# A minibinder against a Pseudomonas OmpA family protein

The target is an OmpA family protein from Pseudomonas, possibly a single domain of it. The site comprises two helical stretches and their adjoining loops, faced by a 67-residue helical binder.

Target sequence: MPDPIHLDSLNLFDPGSAELKPGSTKLLINALVGIKAQPGWLVVISGHADARGDAAKNLDLSRARASAVRDWMQRMGDIPDSCFAVQGVAASQPVSSNDTLNGRAENRRVDIRLVPQGDACGELEAVGRSFRGREAA

Starting binder: SEEEENAEDGKKALGVFLARIARIRAEVPDGSDASVAKATIAWIKSFSKNELSEIATALTAYIKAQQ

Structure prediction before any mutation:
Amino acid sequence: MPDPIHLDSLNLFDPGSAELKPGSTKLLINALVGIKAQPGWLVVISGHADARGDAAKNLDLSRARASAVRDWMQRMGDIPDSCFAVQGVAASQPVSSNDTLNGRAENRRVDIRLVPQGDACGELEAVGRSFRGREAA
Amino acid sequence: SEEEENAEDGKKALGVFLARIARIRAEVPDGSDASVAKATIAWIKSFSKNELSEIATALTAYIKAQQ
């Protein structure tokens, strides 16, 4: 299998926010064009937070950032929903220092990776889902 | 230049829009132009005014660069 591709790292958010900033559309269109150059690959969208604030809130925030990008791309693109994987990693994977304003701004990001797939992106799970109830949750 | 970059962004946006409309035609039950138009309008309405404005700016730059 070919190696995953790190497609882009996008700084689309103000502190504490998962709303896409004005001007994000240009960056997101460029990323979407890159995604479409690898048809059938899984699009892994990883949300990140800086290290300020509560760890549980950072996990929620980082996941919400990834979801906002996934939702934008589902609205705009023609990529099947089963081809997206969304995750939030809180502040666990910084790319810059969390001790500076600029470093924290760089960490407030979404990373997009393209991962090769042997089958259609997650379509079997969607088709074969059976209802079981989740009493433990 | 910034004008060339904006025009290239517009070309990319146009390509994305056309591909999405083709997908909509494959998804509507009867494939008719009327059903495609209705679904396309609903899809455009799913974007905010600011998002649509940014797309329109890029498309305008592309059209201007073709002149």
């Amino acid at each position: 299998m070919p190696d995953p591709i790190h497609l882009d790292s996008l700084n689309l958010f103000d502190p504490g926010s998962a709303e896409l900033k004005p001007g994000s559309t240009k960056l997101l269109i460029n990323a979407l064009v890159g995604i479409k150059a690898q048809p059938g690959w899984l699009v892994v969208i990883s949300g990140h937070a800086d290290a300020r604030g509560d760890a549980a809130k950072n996990l929620d925030l980082s996941r919400a950032r990834a979801s906002a990008v996934r939702d934008w791309m589902q609205r705009m693109g023609d990529i099947p929903d089963s081809c997206f994987a969304v995750q939030g990693v809180a502040a666990s994977q910084p790319v810059s220092s969390n001790d500076t304003l600029n470093g924290r701004a760089e960490n407030r990001r979404v990373d997009i990776r393209l991962v090769p797939q042997g089958d259609a992106c997650g379509e079997l799970e969607a088709v074969g889902r059976s209802f079981r109830g989740r009493e433990a949750a | 230049s910034e004008e060339e970059e904006n025009a290239e962004d517009g070309k990319k946006a146009l390509g994305v829009f056309l591909a999405r409309i083709a997908r909509i035609r494959a998804e509507v039950p009867d494939g008719s132009d009327a059903s495609v138009a209705k679904a396309t309008i609903a899809w455009i309405k799913s974007f905010s005014k600011n998002e649509l404005s940014e797309i329109a700016t890029a498309l305008t730059a592309y059209i201007k660069a073709q002149q």

All structures and binding changes here are computed, not measured. Edits are always to the binder, and each mutant is built on and compared with the best design so far.

## The binder's first two helices

Q: What does A13G+S46E, in helices 1 and 2, do?

A: It is expected to reduce affinity sharply. Binder Ala13 and Ser46 only graze target Ile29 and Arg75, respectively, and the mutant cannot be placed reliably. Glycine may destabilize helix 1, but such light contacts explain little.

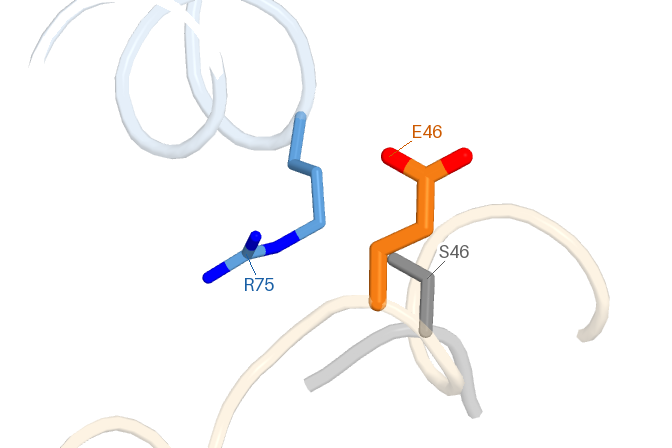
S46E overlaid on the earlier pose near target Arg75, with the old side chain gray, the new one orange and target residues blue. These views use one predicted model apiece and draw its polar contacts as dashes; the description keeps to bonds found in a majority of the models.

Q: How does D9T+R20A, in helix 1, fare?

A: Affinity is expected to be greatly enhanced, and both edits are kept. Binder Thr9 rests against target Lys26 without aspartate's salt bridge. Ala20 sheds only glancing contacts, while binder Arg23 gains a salt bridge to target Asp78 and binder Phe17 leaves target Met76. Either edit could be responsible.

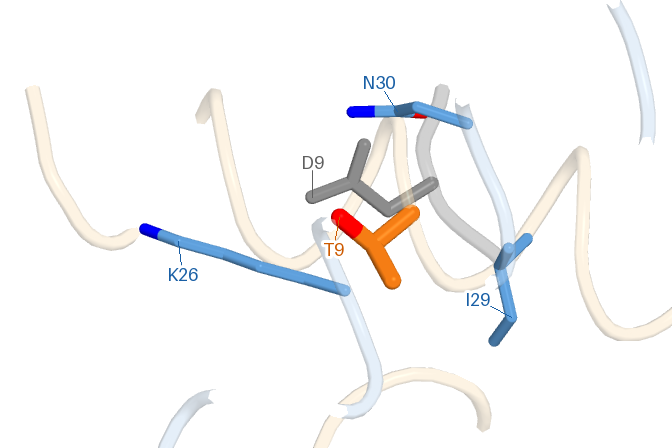
D9T with target Lys26, Ile29 and Asn30.

Q: What about A19E+W43V, in helices 1 and 2?

A: A large reduction in affinity is expected, with no dependable bound arrangement. Binder Ala19 merely brushes target Lys36, but Trp43 lies against target Met76 and hydrogen-bonds to the target's Arg75 backbone. Valine lacks that reach and the ring NH, a plausible cause.

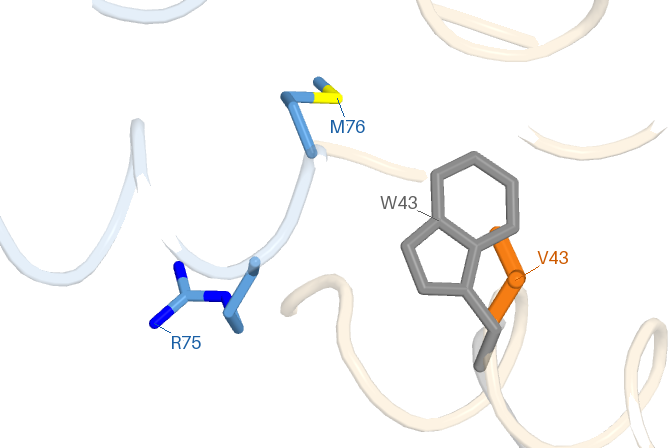
W43V overlaid on the earlier pose, with target Arg75 and Met76.

## Around the target's two helices

Q: What follows from F47E+E51T, in helix 3 and the loop before it?

A: This pair is expected to reduce affinity. Binder Glu47 takes over Glu51's salt bridge to target Arg75, Thr51 hydrogen-bonds to target Trp72, and the binder shifts. A carboxylate may suit the neighboring target Met76 less well than phenylalanine does.

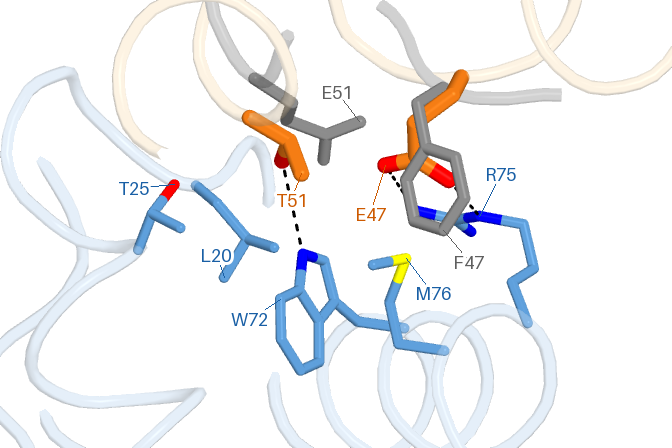
F47E+E51T with target Thr25, Trp72, Arg75 and Met76.

Q: How does K12M+V16N, in helix 1, compare?

A: It is expected to reduce affinity severely, and its placement is uncertain. Beforehand, binder Lys12 hydrogen-bonds to target Asn30 and leans on Val33, while binder Val16 meets target Leu32 and Met76. Methionine cannot donate that bond, and polar asparagine probably fits the greasy patch poorly.

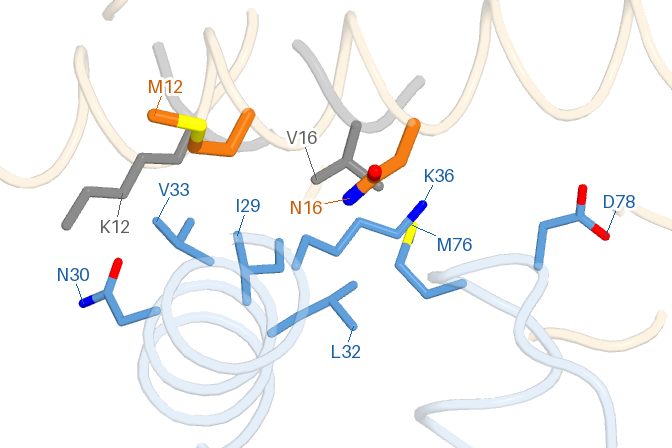
K12M+V16N with target Asn30, Leu32, Val33 and Met76.

Q: And K12N+R23L, in the same helix?

A: Expected affinity falls steeply, with no trustworthy complex. Shorter asparagine may not reach target Asn30 and Val33. Leucine cannot reproduce binder Arg23's salt bridge to target Asp78 or its hydrogen bonds to the target backbone at Met76 and Gly77.

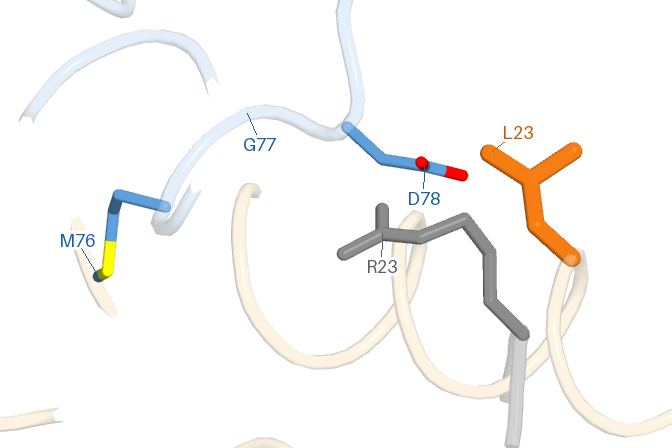
R23L with target Met76, Gly77 and Asp78.

Q: What does E51D do in helix 3?

A: The edit is expected to enhance affinity and is carried forward. Binder Asp51 keeps the salt bridge to target Arg75 and adds hydrogen bonds and close contact with target Thr25 and Trp72. Binder Asn50 also bonds to that threonine. The shorter side chain seems to seat the same charge more snugly.

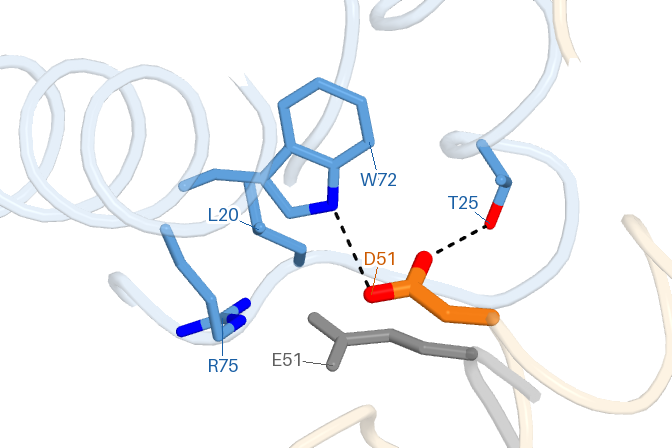
E51D with target Thr25, Trp72 and Arg75.

Q: What if these helix 3 acids trade places, as D51E+E54D?

A: The swap is expected to reduce affinity greatly. Binder Glu51 still pairs with target Arg75 but loses the hydrogen bonds to Thr25 and Trp72. Binder Asp54 loses glutamate's bonds to the target backbone at Thr25 and Lys26. Each position appears to have its own preferred length.

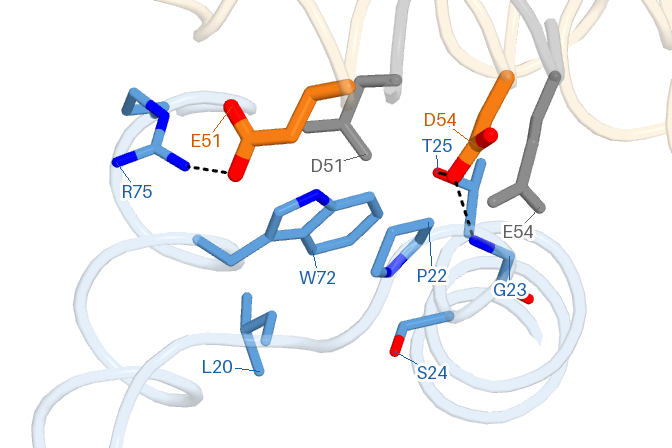
D51E+E54D with target Gly23, Thr25, Trp72 and Arg75.

## Near the target's loops

Q: How does A20R+E27R, in helix 1, turn out?

A: Enhanced affinity is expected, making this the best design so far. Neither old residue has a lasting target contact. Now binder Arg20 hydrogen-bonds to the target's Arg75 backbone and lies against Asp78, with which binder Arg27 forms a salt bridge. Positive charge around that acid probably helps, although binder Arg23 now sits near the similarly charged target Lys36.

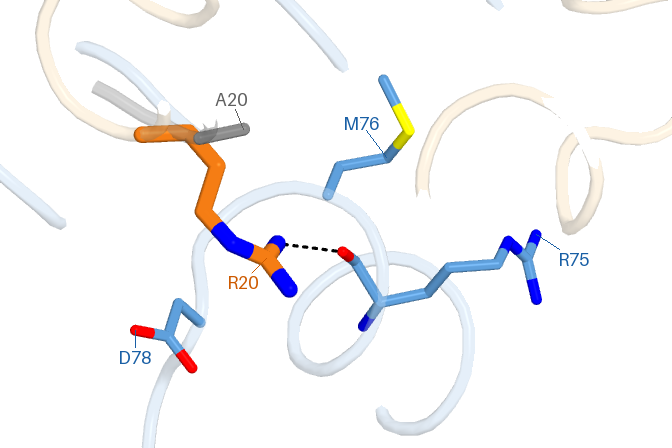
A20R with target Arg75, Met76 and Asp78.

Q: What comes of R20D+N50T, in helices 1 and 3?

A: This mutant is expected to reduce affinity substantially. Binder Asp20 finds a salt bridge with target Lys36 but gives up arginine's contacts with target Arg75 and Asp78, and the latter may repel it. Binder Thr50 makes no lasting contact, and Asp51 loses its hydrogen bond to target Thr25.

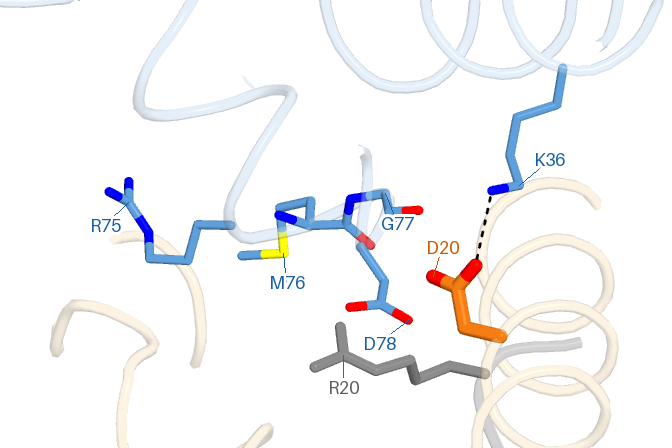
R20D with target Lys36, Arg75, Gly77 and Asp78.

Q: And R20P+D51V, in those same helices?

A: Affinity is expected to be much reduced. Binder Pro20 still touches target Asp78 but loses the bond to the target's Arg75 backbone and may distort its own helix. Nonpolar Val51 forfeits aspartate's polar links to target Thr25, Trp72 and Arg75.

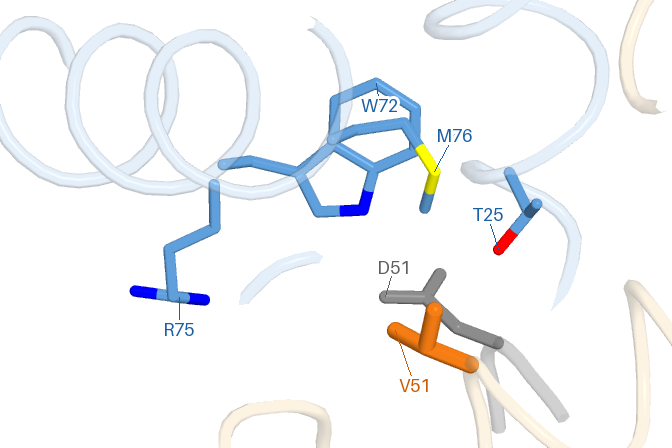
D51V with target Thr25, Trp72, Arg75 and Met76.

Q: What is the effect of N50Y in helix 3?

A: It is expected to reduce affinity. Binder Asn50 only skims target Pro22 and Thr25, whereas tyrosine settles against the proline. Contacts are also gained elsewhere, so the contacts do not explain the decline.

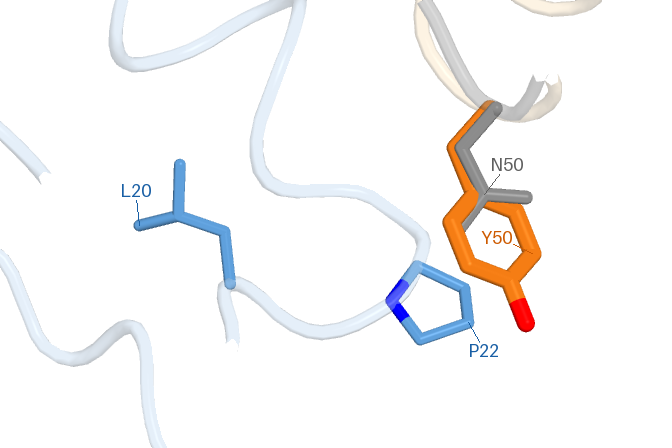
N50Y with target Leu20 and Pro22.

Q: Where does T9Q+R20W, in helix 1, stand?

A: A marked reduction in affinity is expected. Binder Gln9 adds a hydrogen bond to target Asn30, but Trp20 loses the one to the target's Arg75 backbone. Farther away, binder Glu54 and Ile55 lose interactions with target Thr25, suggesting that added bulk disturbs how helix 3 sits.

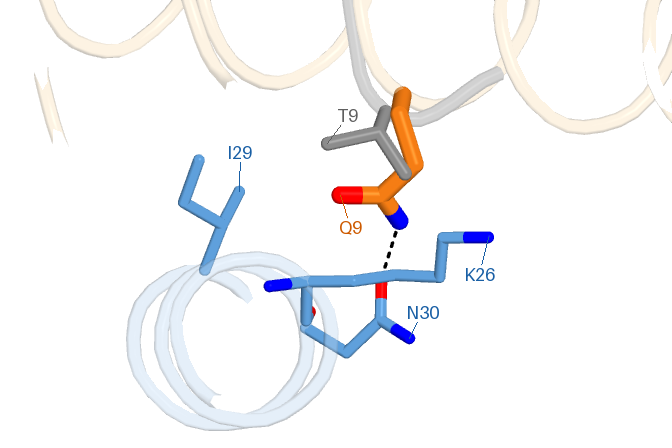
T9Q with target Lys26, Ile29 and Asn30.

Q: How about K12T+R23H, also in helix 1?

A: Together they are expected to reduce affinity strongly. Binder Thr12 touches target Ile29 and Val33 but lacks lysine's bond to Asn30. Binder His23 hydrogen-bonds to target Asp78, without arginine's salt bridge or its bond to the Gly77 backbone. Length and charge may matter at either position.

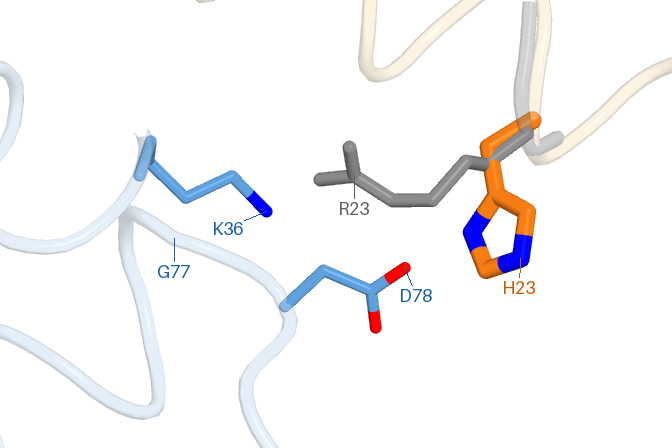
R23H with target Lys36, Gly77 and Asp78.

## From binder helix 2 into helix 3

Q: What does S46W do in helix 2?

A: On its own, it is expected to reduce affinity sharply. Binder Trp46 stays against target Arg75 and adds a backbone hydrogen bond. However, binder Asp51 loses its close fit with target Trp72, and binder Glu54 loses a bond to target Thr25. The large ring may unsettle these helix 3 contacts.

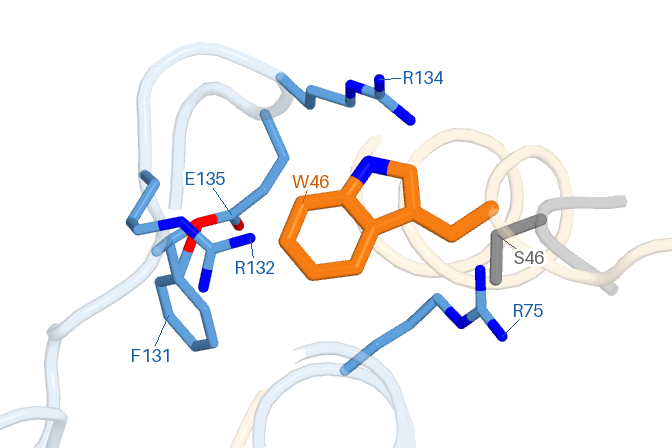
S46W with target Arg75, Phe131, Arg132, Arg134 and Glu135.

Q: How does D51V+E54H, in helix 3, perform?

A: Greatly reduced affinity is expected, and no reliable binding position emerges. The edits remove both acids that bond to target Thr25, one also reaching Trp72 and Arg75, the other the Gly23 backbone. Valine and histidine probably cannot sustain this network.

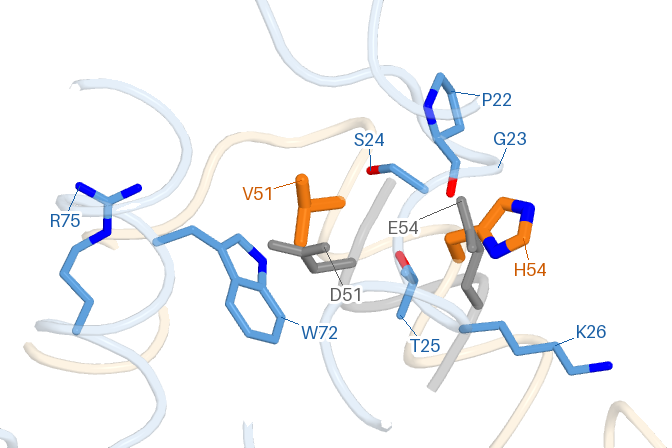
D51V+E54H with target Gly23, Thr25, Trp72 and Arg75.

Q: What happens with F47I, in the connecting loop?

A: Affinity is expected to stay about the same, and binder Phe47 is retained. Both side chains rest on target Met76, which suggests that hydrophobic contact is enough without an aromatic ring.

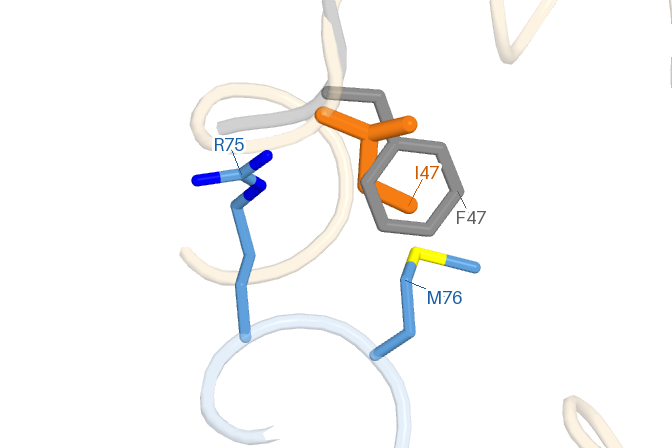
F47I with target Arg75 and Met76.

## The whole interface

The best design overall is the one made by A20R+E27R, with predicted affinity far above the start. Because position 20 returns to arginine, its net edits are D9T+E27R+E51D.

Final binder: SEEEENAETGKKALGVFLARIARIRARVPDGSDASVAKATIAWIKSFSKNDLSEIATALTAYIKAQQ

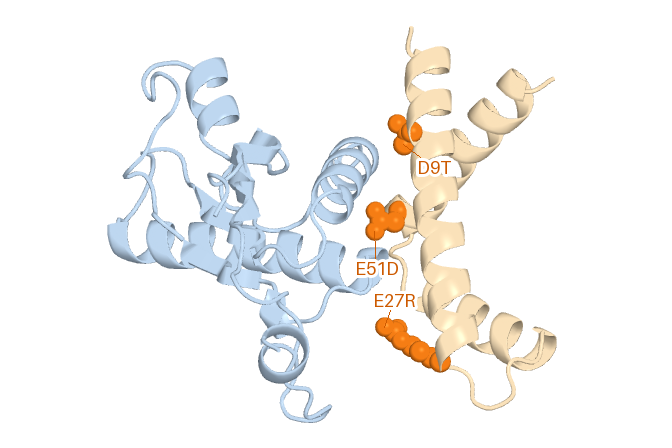
The final complex, with the target pale blue, the binder pale orange and side chains that differ from the start as orange spheres.

On binder helix 3, the predictions favor a short acid at 51, among target Thr25, Trp72 and Arg75; this is the only gain isolated by a single edit. A longer acid at 54 appears suited to the target backbone at Gly23 and Thr25.

On helix 1, where all evidence comes from paired edits, they favor Thr9 beside target Lys26, Lys12 reaching target Asn30, and arginines at 20, 23 and 27 around target Asp78. They also favor hydrophobic cover for target Leu32 and Met76, supplied by binder Val16, Trp43 and either phenylalanine or isoleucine at 47.

The predictions disfavor large aromatics at binder positions 46 and 50, along with mutants that strip the helix 3 acids, shorten Lys12 or put polar groups at 16 or 47. An added contact does not ensure higher predicted affinity, especially when bonds to target Thr25 are lost along the way.